Editing a minibinder against the antagonist protein RsbS

The starting design was a helical minibinder of 77 residues, and it had no reliably predicted position on its target, the antagonist protein RsbS from Rhodospirillales. Every structure and binding outcome described here was predicted by computer, and none was measured.

Target sequence: MEGVHILTVEGVLVVTLPGVTDDRMAERLVEEVAGRLVEHRARAVVIDVSNARLIDSFMGRVLEQMARTARLMGVEPMLTGMRPEVAITLIELGMTLGGIATALSLEHGLARLRERAGGRS

Starting binder sequence: STKAAIADVIEKSDFTPEQRQLLADNEDEPIEYYKRFDAARKANPGSIVGRLTEDEAIKASLRVFLSQLGADVSNLQ

Predicted structure:
């Protein structure tokens, strides 16, 4: 999967997304992430879009589907690094601001998830 | 100036004291976020976001910025 990077950091699955992809790659990505969440028994998933300058409607649906899948599995989803250009697209799709935790950067998101896991909830 | 326009919107809008503090703590980052938001919306004038007034665009961009800091933004509309 070109432009996609998946790794585990302290029980958190970190998925770096490209801004544009085709429909087949989008479907495979959701399945790959779901498999990795089970395999690594992740407590959260961070979907990092900081490398995306633009996002199309298929990637917007991928983000929504990843978040929904994670929630069903008891995994906390978080979106990080949403550039203004990406934010515009997600606002127009009606997707981002009411349903998923967000952070300015991967570092901020990981720090917030560490506070939840290591301290009092 | 852009900084002055943003400050005016922050002052006259319904941002909470917590939200105002978060914006201040992040120095120029909210300003740079808005500048890029504004450039992108002006590149697409026919879109929903492209039809916002300057003040509405400032508020929308700051709302997104604050949500990324983990702030409760439900009061902003």
């Amino acid at each position: 999967m070109e432009g996609v990077h998946i790794l585990t950091v302290e029980g958190v699955l970190v998925v770096t997304l490209p801004g544009v992809t085709d429909d087949r790659m989008a479907e495979r990505l959701v399945e790959e992430v779901a498999g990795r969440l089970v395999e690594h028994r992740a407590r959260a998933v961070v979907i990092d879009v900081s490398n995306a300058r633009l996002i199309d409607s298929f990637m917007g649906r991928v983000l929504e589907q990843m978040a929904r899948t994670a929630r069903l599995m008891g995994v906390e989803p978080m979106l990080t690094g949403m550039r203004p250009e990406v934010a515009i697209t997600l606002i127009e799709l009606g997707m981002t601001l009411g349903g998923i935790a967000t952070a300015l950067s991967l570092e901020h998101g990981l720090a917030r998830l560490r506070e939840r896991a290591g301290g009092r909830s | 100036s852009t900084k002055a326009a943003i400050a005016d919107v922050i002052e006259k809008s319904d941002f909470t004291p917590e939200q105002r503090q978060l914006l201040a703590d992040n120095e120029d980052e909210p300003i740079e976020y808005y500048k890029r938001f504004d450039a992108a919306r002006k590149a697409n004038p026919g879109s929903i976001v492209g039809r916002l007034t300057e003040d509405e665009a400032i508020k929308a961009s700051l709302r997104v910025f604050l949500s990324q800091l983990g702030a409760d933004v439900s009061n902003l509309q």

In each round, a script edited the running best, initially the starting design, and the variant was compared with it. Edits came in pairs, so each outcome belonged to both together.

1. Phe37Tyr/Gln68Lys changed the binder's helices 3 and 4, and the modelled interface deteriorated. The ring at 37 gained a hydroxyl, while a neutral amide at 68 became a positive charge. Neither design could be placed reliably, so no contact explained the loss.

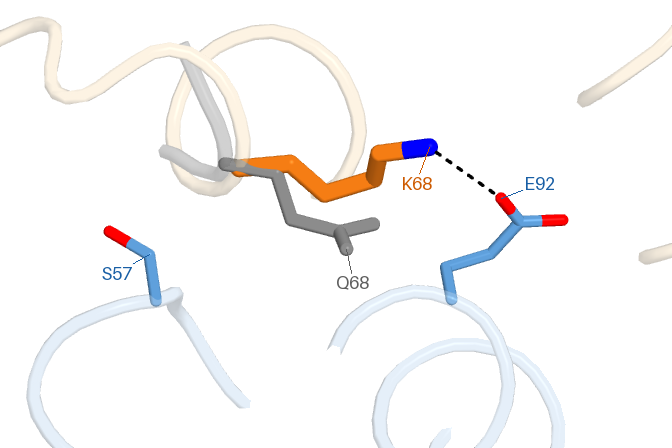
Gln68Lys with target Ser57 and Glu92, the old binder laid onto the new pose (old side chain gray, new one orange, target residues blue). Each close-up shows one of several predicted models, with close polar atoms joined by dashes; the discussion ignores those that don't recur across predictions.

2. With Arg36Asn/Phe37Ile, both in helix 3, the modelled interface deteriorated. The edits removed a positive charge and traded an aromatic ring for a smaller, branched side chain. The binder's position stayed uncertain, leaving the cause unknown.

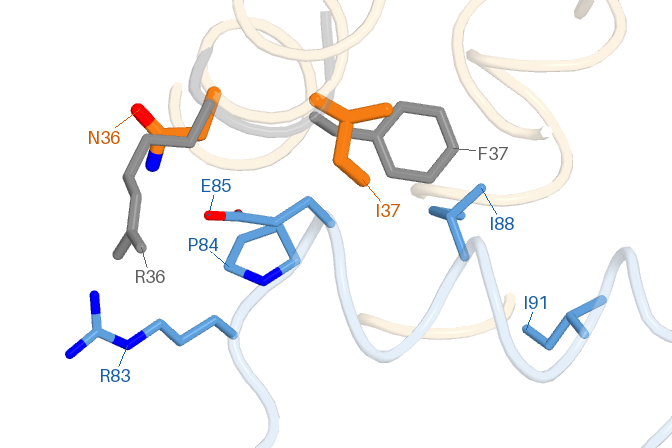
Arg36Asn/Phe37Ile with target Arg83, Pro84, Glu85, Ile88 and Ile91.

3. The modelled interface also deteriorated under Phe37Tyr/Arg63Glu. This time the tyrosine came with a charge reversal in helix 4. Without a dependable placement, or a test of tyrosine alone, neither edit could be blamed.

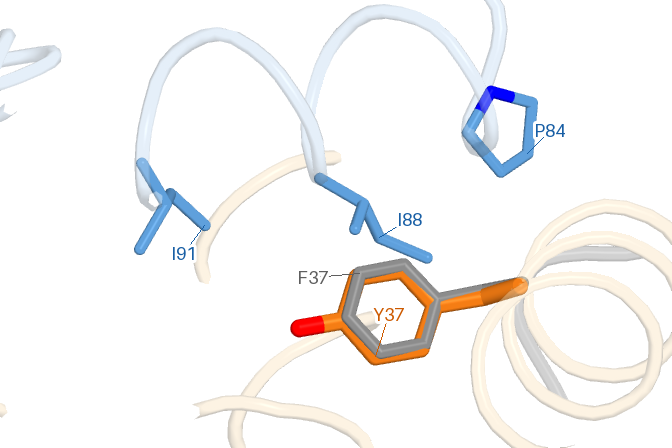
Phe37Tyr with target Pro84, Ile88 and Ile91.

4. Gln68Ile/Leu69Phe altered neighbours in helix 4, and the modelled interface deteriorated. Added hydrophobic surface generally helps only where it fits a partner, and here no trustworthy fit emerged.

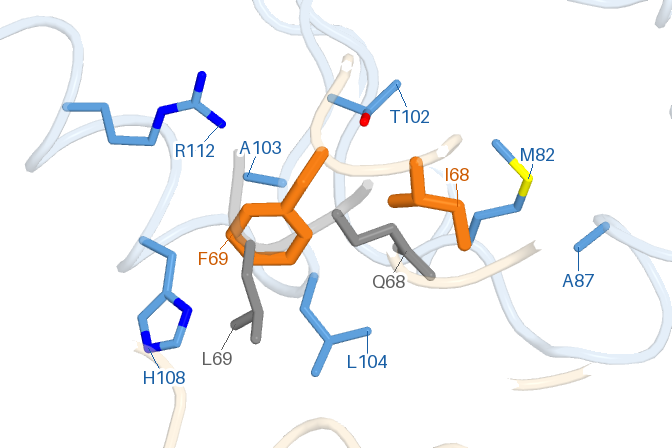
Gln68Ile/Leu69Phe with target residues including Met82, Ala103, Leu104 and His108.

5. Ser67Gln/Gln68Trp, also in helix 4, made the modelled interface deteriorate. A longer polar side chain and a bulky ring left the binding mode unresolved, so there were no contacts to interpret.

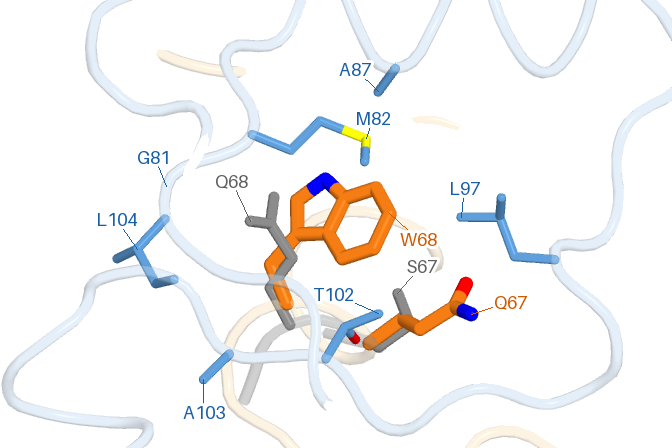
Ser67Gln/Gln68Trp with target residues including Met82, Leu97, Thr102 and Leu104.

6. After Val49Leu/Ser61Ala, the modelled interface deteriorated. The first edit lengthened a hydrophobic side chain in the loop between helices 3 and 4, and the second removed a hydroxyl from helix 4. The binder still had no clear place on the target.

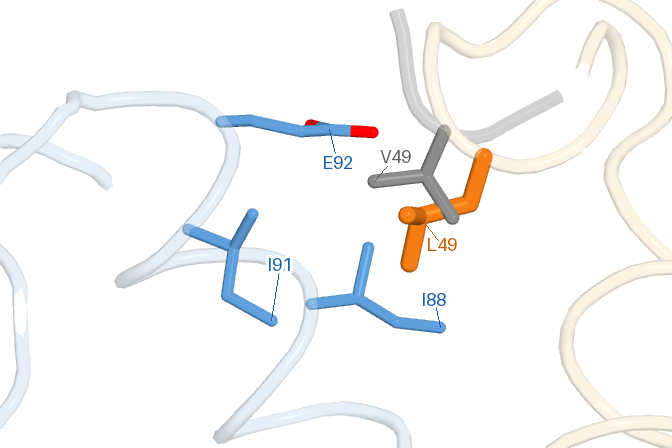
Val49Leu with target Ile88, Ile91 and Glu92.

7. Ala40Gly/Ser47Lys left the modelled interface about the same. Taking a methyl group from helix 3 and adding a positive charge to the loop did not settle the binder's position. The starting design remained the running best.

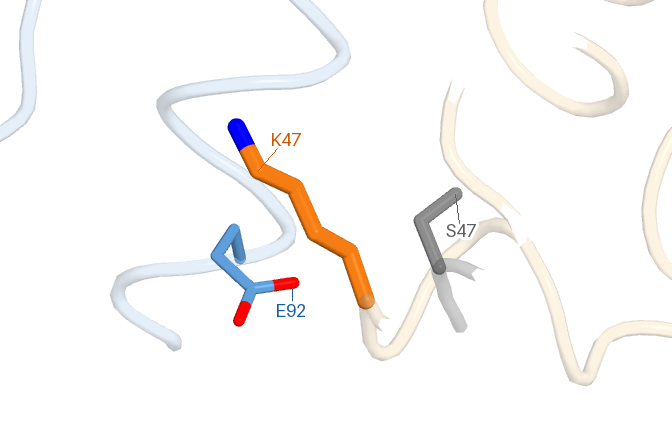
Ser47Lys with target Glu92.

8. With Arg36Glu/Gln68Met, the modelled interface improved greatly, and both edits entered the running best. The binder now had a well-defined position. Its Met68, in helix 4, lay against target Met82, Ala103 and Leu104, while its main chain hydrogen-bonded to target Thr102 and Arg112 and to the main chain of Leu104. Flexible, unbranched methionine may have fitted this hydrophobic patch better than polar glutamine, charged lysine, branched isoleucine or bulky tryptophan. In helix 3, binder Glu36 rested on target Pro84, although close to the like charge of target Glu85. Either edit, or both, could have produced the gain.

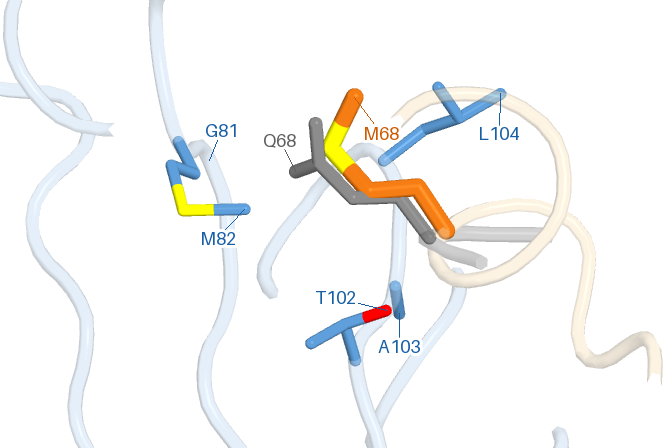
Gln68Met with target Gly81, Met82, Thr102, Ala103 and Leu104.

9. Ser47Arg/Leu69Glu caused the modelled interface to deteriorate sharply. In the binder's loop, Ser47 had hydrogen-bonded to target Glu92, and in helix 4, Leu69 had leaned on target Leu104. The variant could no longer be placed reliably. Putting a charge where two leucines had met was a plausible cause, though the long arginine may have contributed.

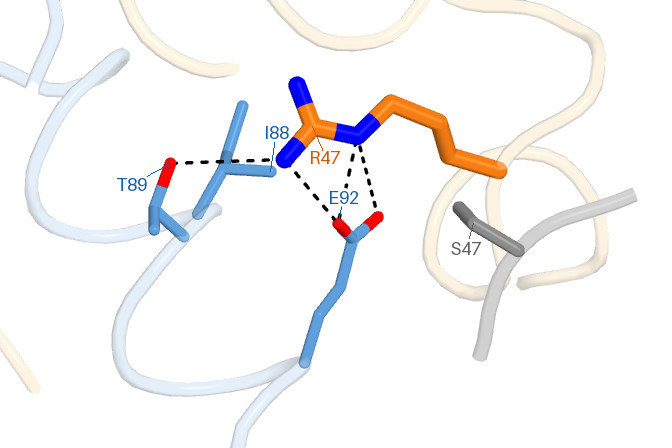
Ser47Arg with target Ile88, Thr89 and Glu92.

10. Under Arg63Gln/Leu69Trp, both in helix 4, the modelled interface deteriorated severely and the binder's position became uncertain. Binder Arg63 had only grazed target Leu97, whereas Leu69 had sat against target Leu104. Tryptophan may have been too large for that contact, but the lost charge at 63 could also have mattered.

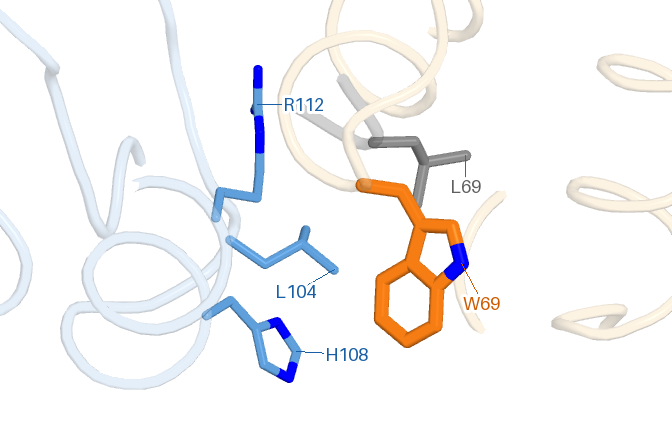
Leu69Trp with target Leu104, His108 and Arg112.

11. Glu36Tyr/Val49Ile came next, and the modelled interface deteriorated greatly, leaving no dependable binding mode. Binder Glu36 had touched target Pro84. In the loop, Val49 had nestled against target Ile88, Ile91 and Glu92, with a hydrogen bond from its main chain to Glu92. Any relief of repulsion from target Glu85 was apparently outweighed, perhaps because one or both larger side chains fitted poorly.

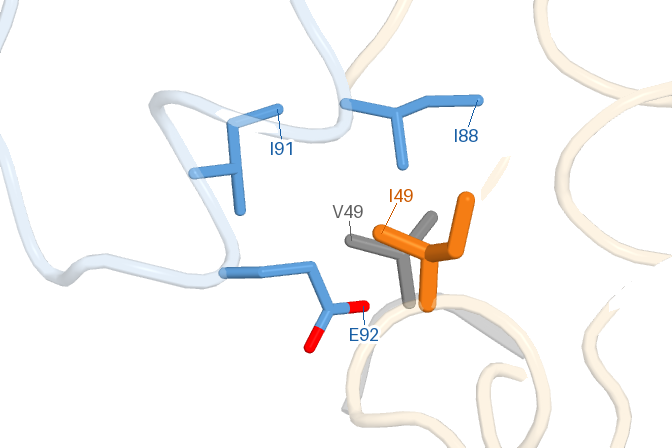
Val49Ile with target Ile88, Ile91 and Glu92, the variant laid onto the earlier design's pose.

12. With Glu36Tyr/Ser47Ile, the modelled interface again deteriorated steeply, and no clear placement remained. Isoleucine lacked the hydroxyl that binder Ser47 had offered target Glu92, and tyrosine replaced the glutamate beside target Pro84. Two large losses cast suspicion on Tyr36, although it was never tried alone.

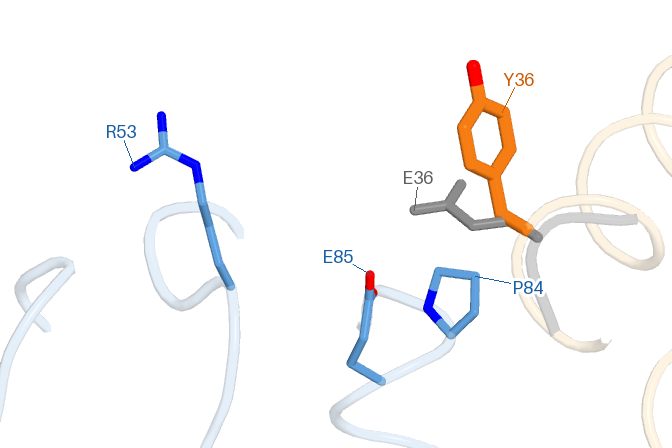
Glu36Tyr with target Arg53, Pro84 and Glu85.

13. Phe37Met/Leu69Ile made the modelled interface deteriorate, although the binder kept a defined position. Binder Ile69 still met target Leu104. In helix 3, Phe37 had covered target Pro84, Ile88 and Ile91, whereas Met37 reached Pro84, Glu85 and Ile88. Binder Val49 also lost target Ile91, and both Ser47 and Val49 lost their hydrogen bonds to target Glu92. These losses seemed to outweigh a new salt bridge from binder Glu36 to target Arg83 and new contacts from binder Val49 and Ala60 to target Glu85 and Ile88, respectively. The design from round 8 remained the running best.

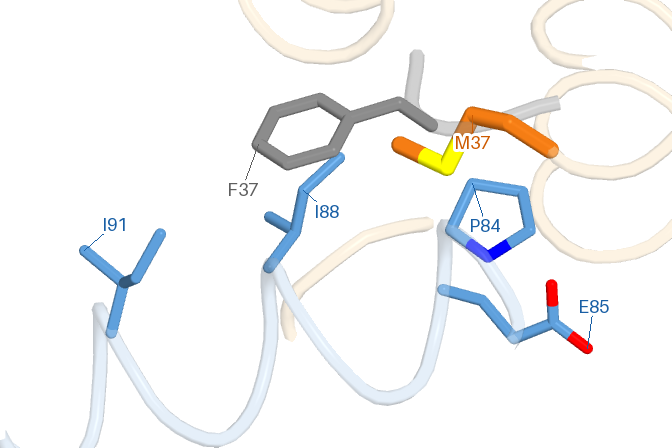
Phe37Met with target Pro84, Glu85, Ile88 and Ile91.

14. Tyr33Trp/Ser47Gly improved the modelled interface, and both edits were carried forward. In helix 3, binder Tyr33 had hydrogen-bonded to the main chain of target Met82 and lain against Arg83 and Pro84. Trp33 gave up that bond, kept the other contacts and reached target Ala87. In the loop, Gly47 only brushed target Glu92, without serine's hydrogen bond. Neither bond was therefore essential in this model. The broader ring, a more flexible loop or both may have made up for them.

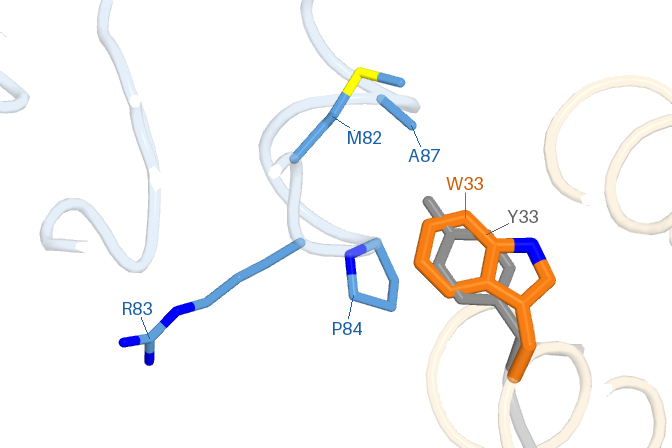
Tyr33Trp with target Met82, Arg83, Pro84 and Ala87.

15. After Phe37Ile/Val64Phe, the modelled interface deteriorated heavily, and the variant had no reliable placement. Binder Phe37 had rested on target Ile88 and Ile91, while Val64, in helix 4, had lightly touched target Met82, Ala87 and Ile91. A light contact need not mean there is room for a ring, so crowding at 64 was one possible cause, and lost aromatic surface at 37 another.

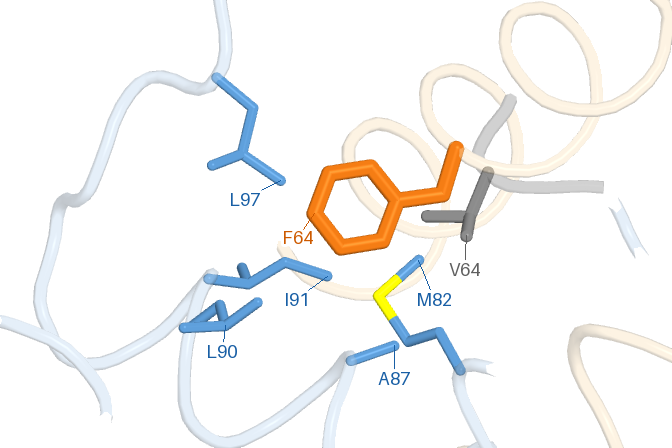
Val64Phe with target Met82, Ala87, Leu90, Ile91 and Leu97.

16. With Phe37Trp/Ser67His, the modelled interface improved, giving a new running best. Binder Trp37 kept phenylalanine's contacts with target Ile88 and Ile91 and also reached Pro84. In helix 4, His67 preserved serine's main-chain and side-chain hydrogen bonds to target Thr102. It added one to the main chain of target Leu97 and settled against Leu97, Ala101 and Thr102. Binder Glu36 also gained a salt bridge to target Arg83. The benefit plausibly came from extending the interface while keeping existing contacts, though each edit's share was unknown.

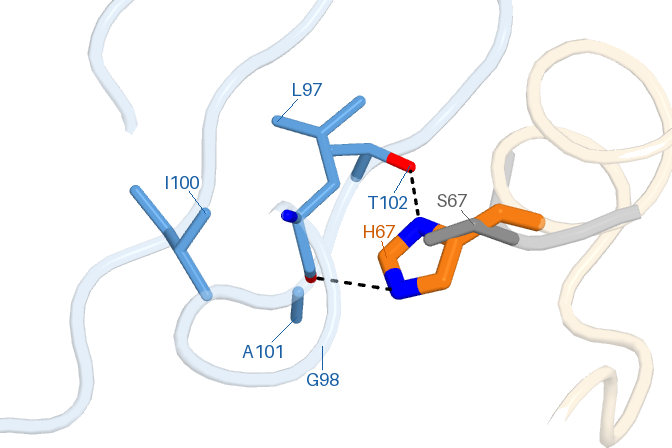
Ser67His with target Leu97, Gly98, Ile100, Ala101 and Thr102.

The best design overall came from round 16 and carried Tyr33Trp/Arg36Glu/Phe37Trp/Ser47Gly/Ser67His/Gln68Met. Its interface was predicted with confidence and was greatly improved over the start.

Final binder sequence: STKAAIADVIEKSDFTPEQRQLLADNEDEPIEWYKEWDAARKANPGGIVGRLTEDEAIKASLRVFLHMLGADVSNLQ

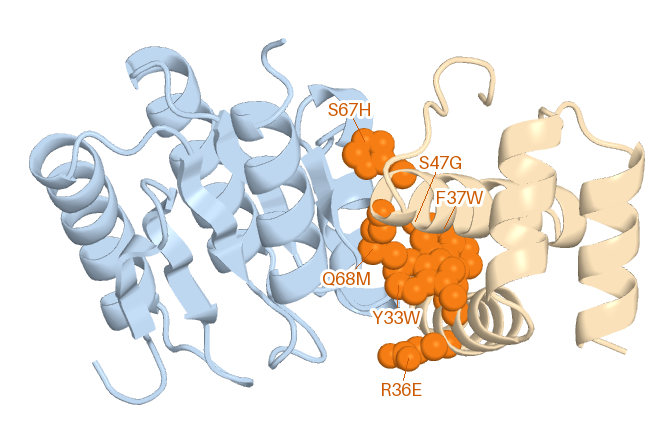
The final complex, with the target pale blue, the binder pale orange and side chains that differ from the start as orange spheres.

The predictions favored a binder that covered two regions of RsbS. Along target residues 82 to 92, they favored broad aromatic side chains at binder positions 33 and 37, where tryptophans together spanned target Met82, Arg83, Pro84, Ala87, Ile88 and Ile91. An acidic residue at binder position 36 paired with target Arg83, although round 13 showed that this bridge did not guarantee a gain. The binder's small Ala40 met target Glu85. Its loop accepted glycine at 47, set a compact valine at 49 against the two target isoleucines, and offered the main chains of Ile48 and Val49 to target Glu92.

In the second region, around target Leu97 and the strand from Ala101 to Ala103, the predictions favored a mix of packing and hydrogen bonds from helix 4. Histidine at binder position 67 supplied both, while methionine at 68 combined a flexible hydrophobic side chain with main-chain bonds. Binder Val64 met target Leu97, and binder Phe65 and Leu69 met target Leu104.

The predictions disfavored variants that lost the ring at binder position 37, enlarged Val49 or Val64, put tyrosine at 36, put arginine or isoleucine at 47, or replaced Leu69. Each of those changes came with a second edit, so they are best read as cautions about where the modelled fit was sensitive.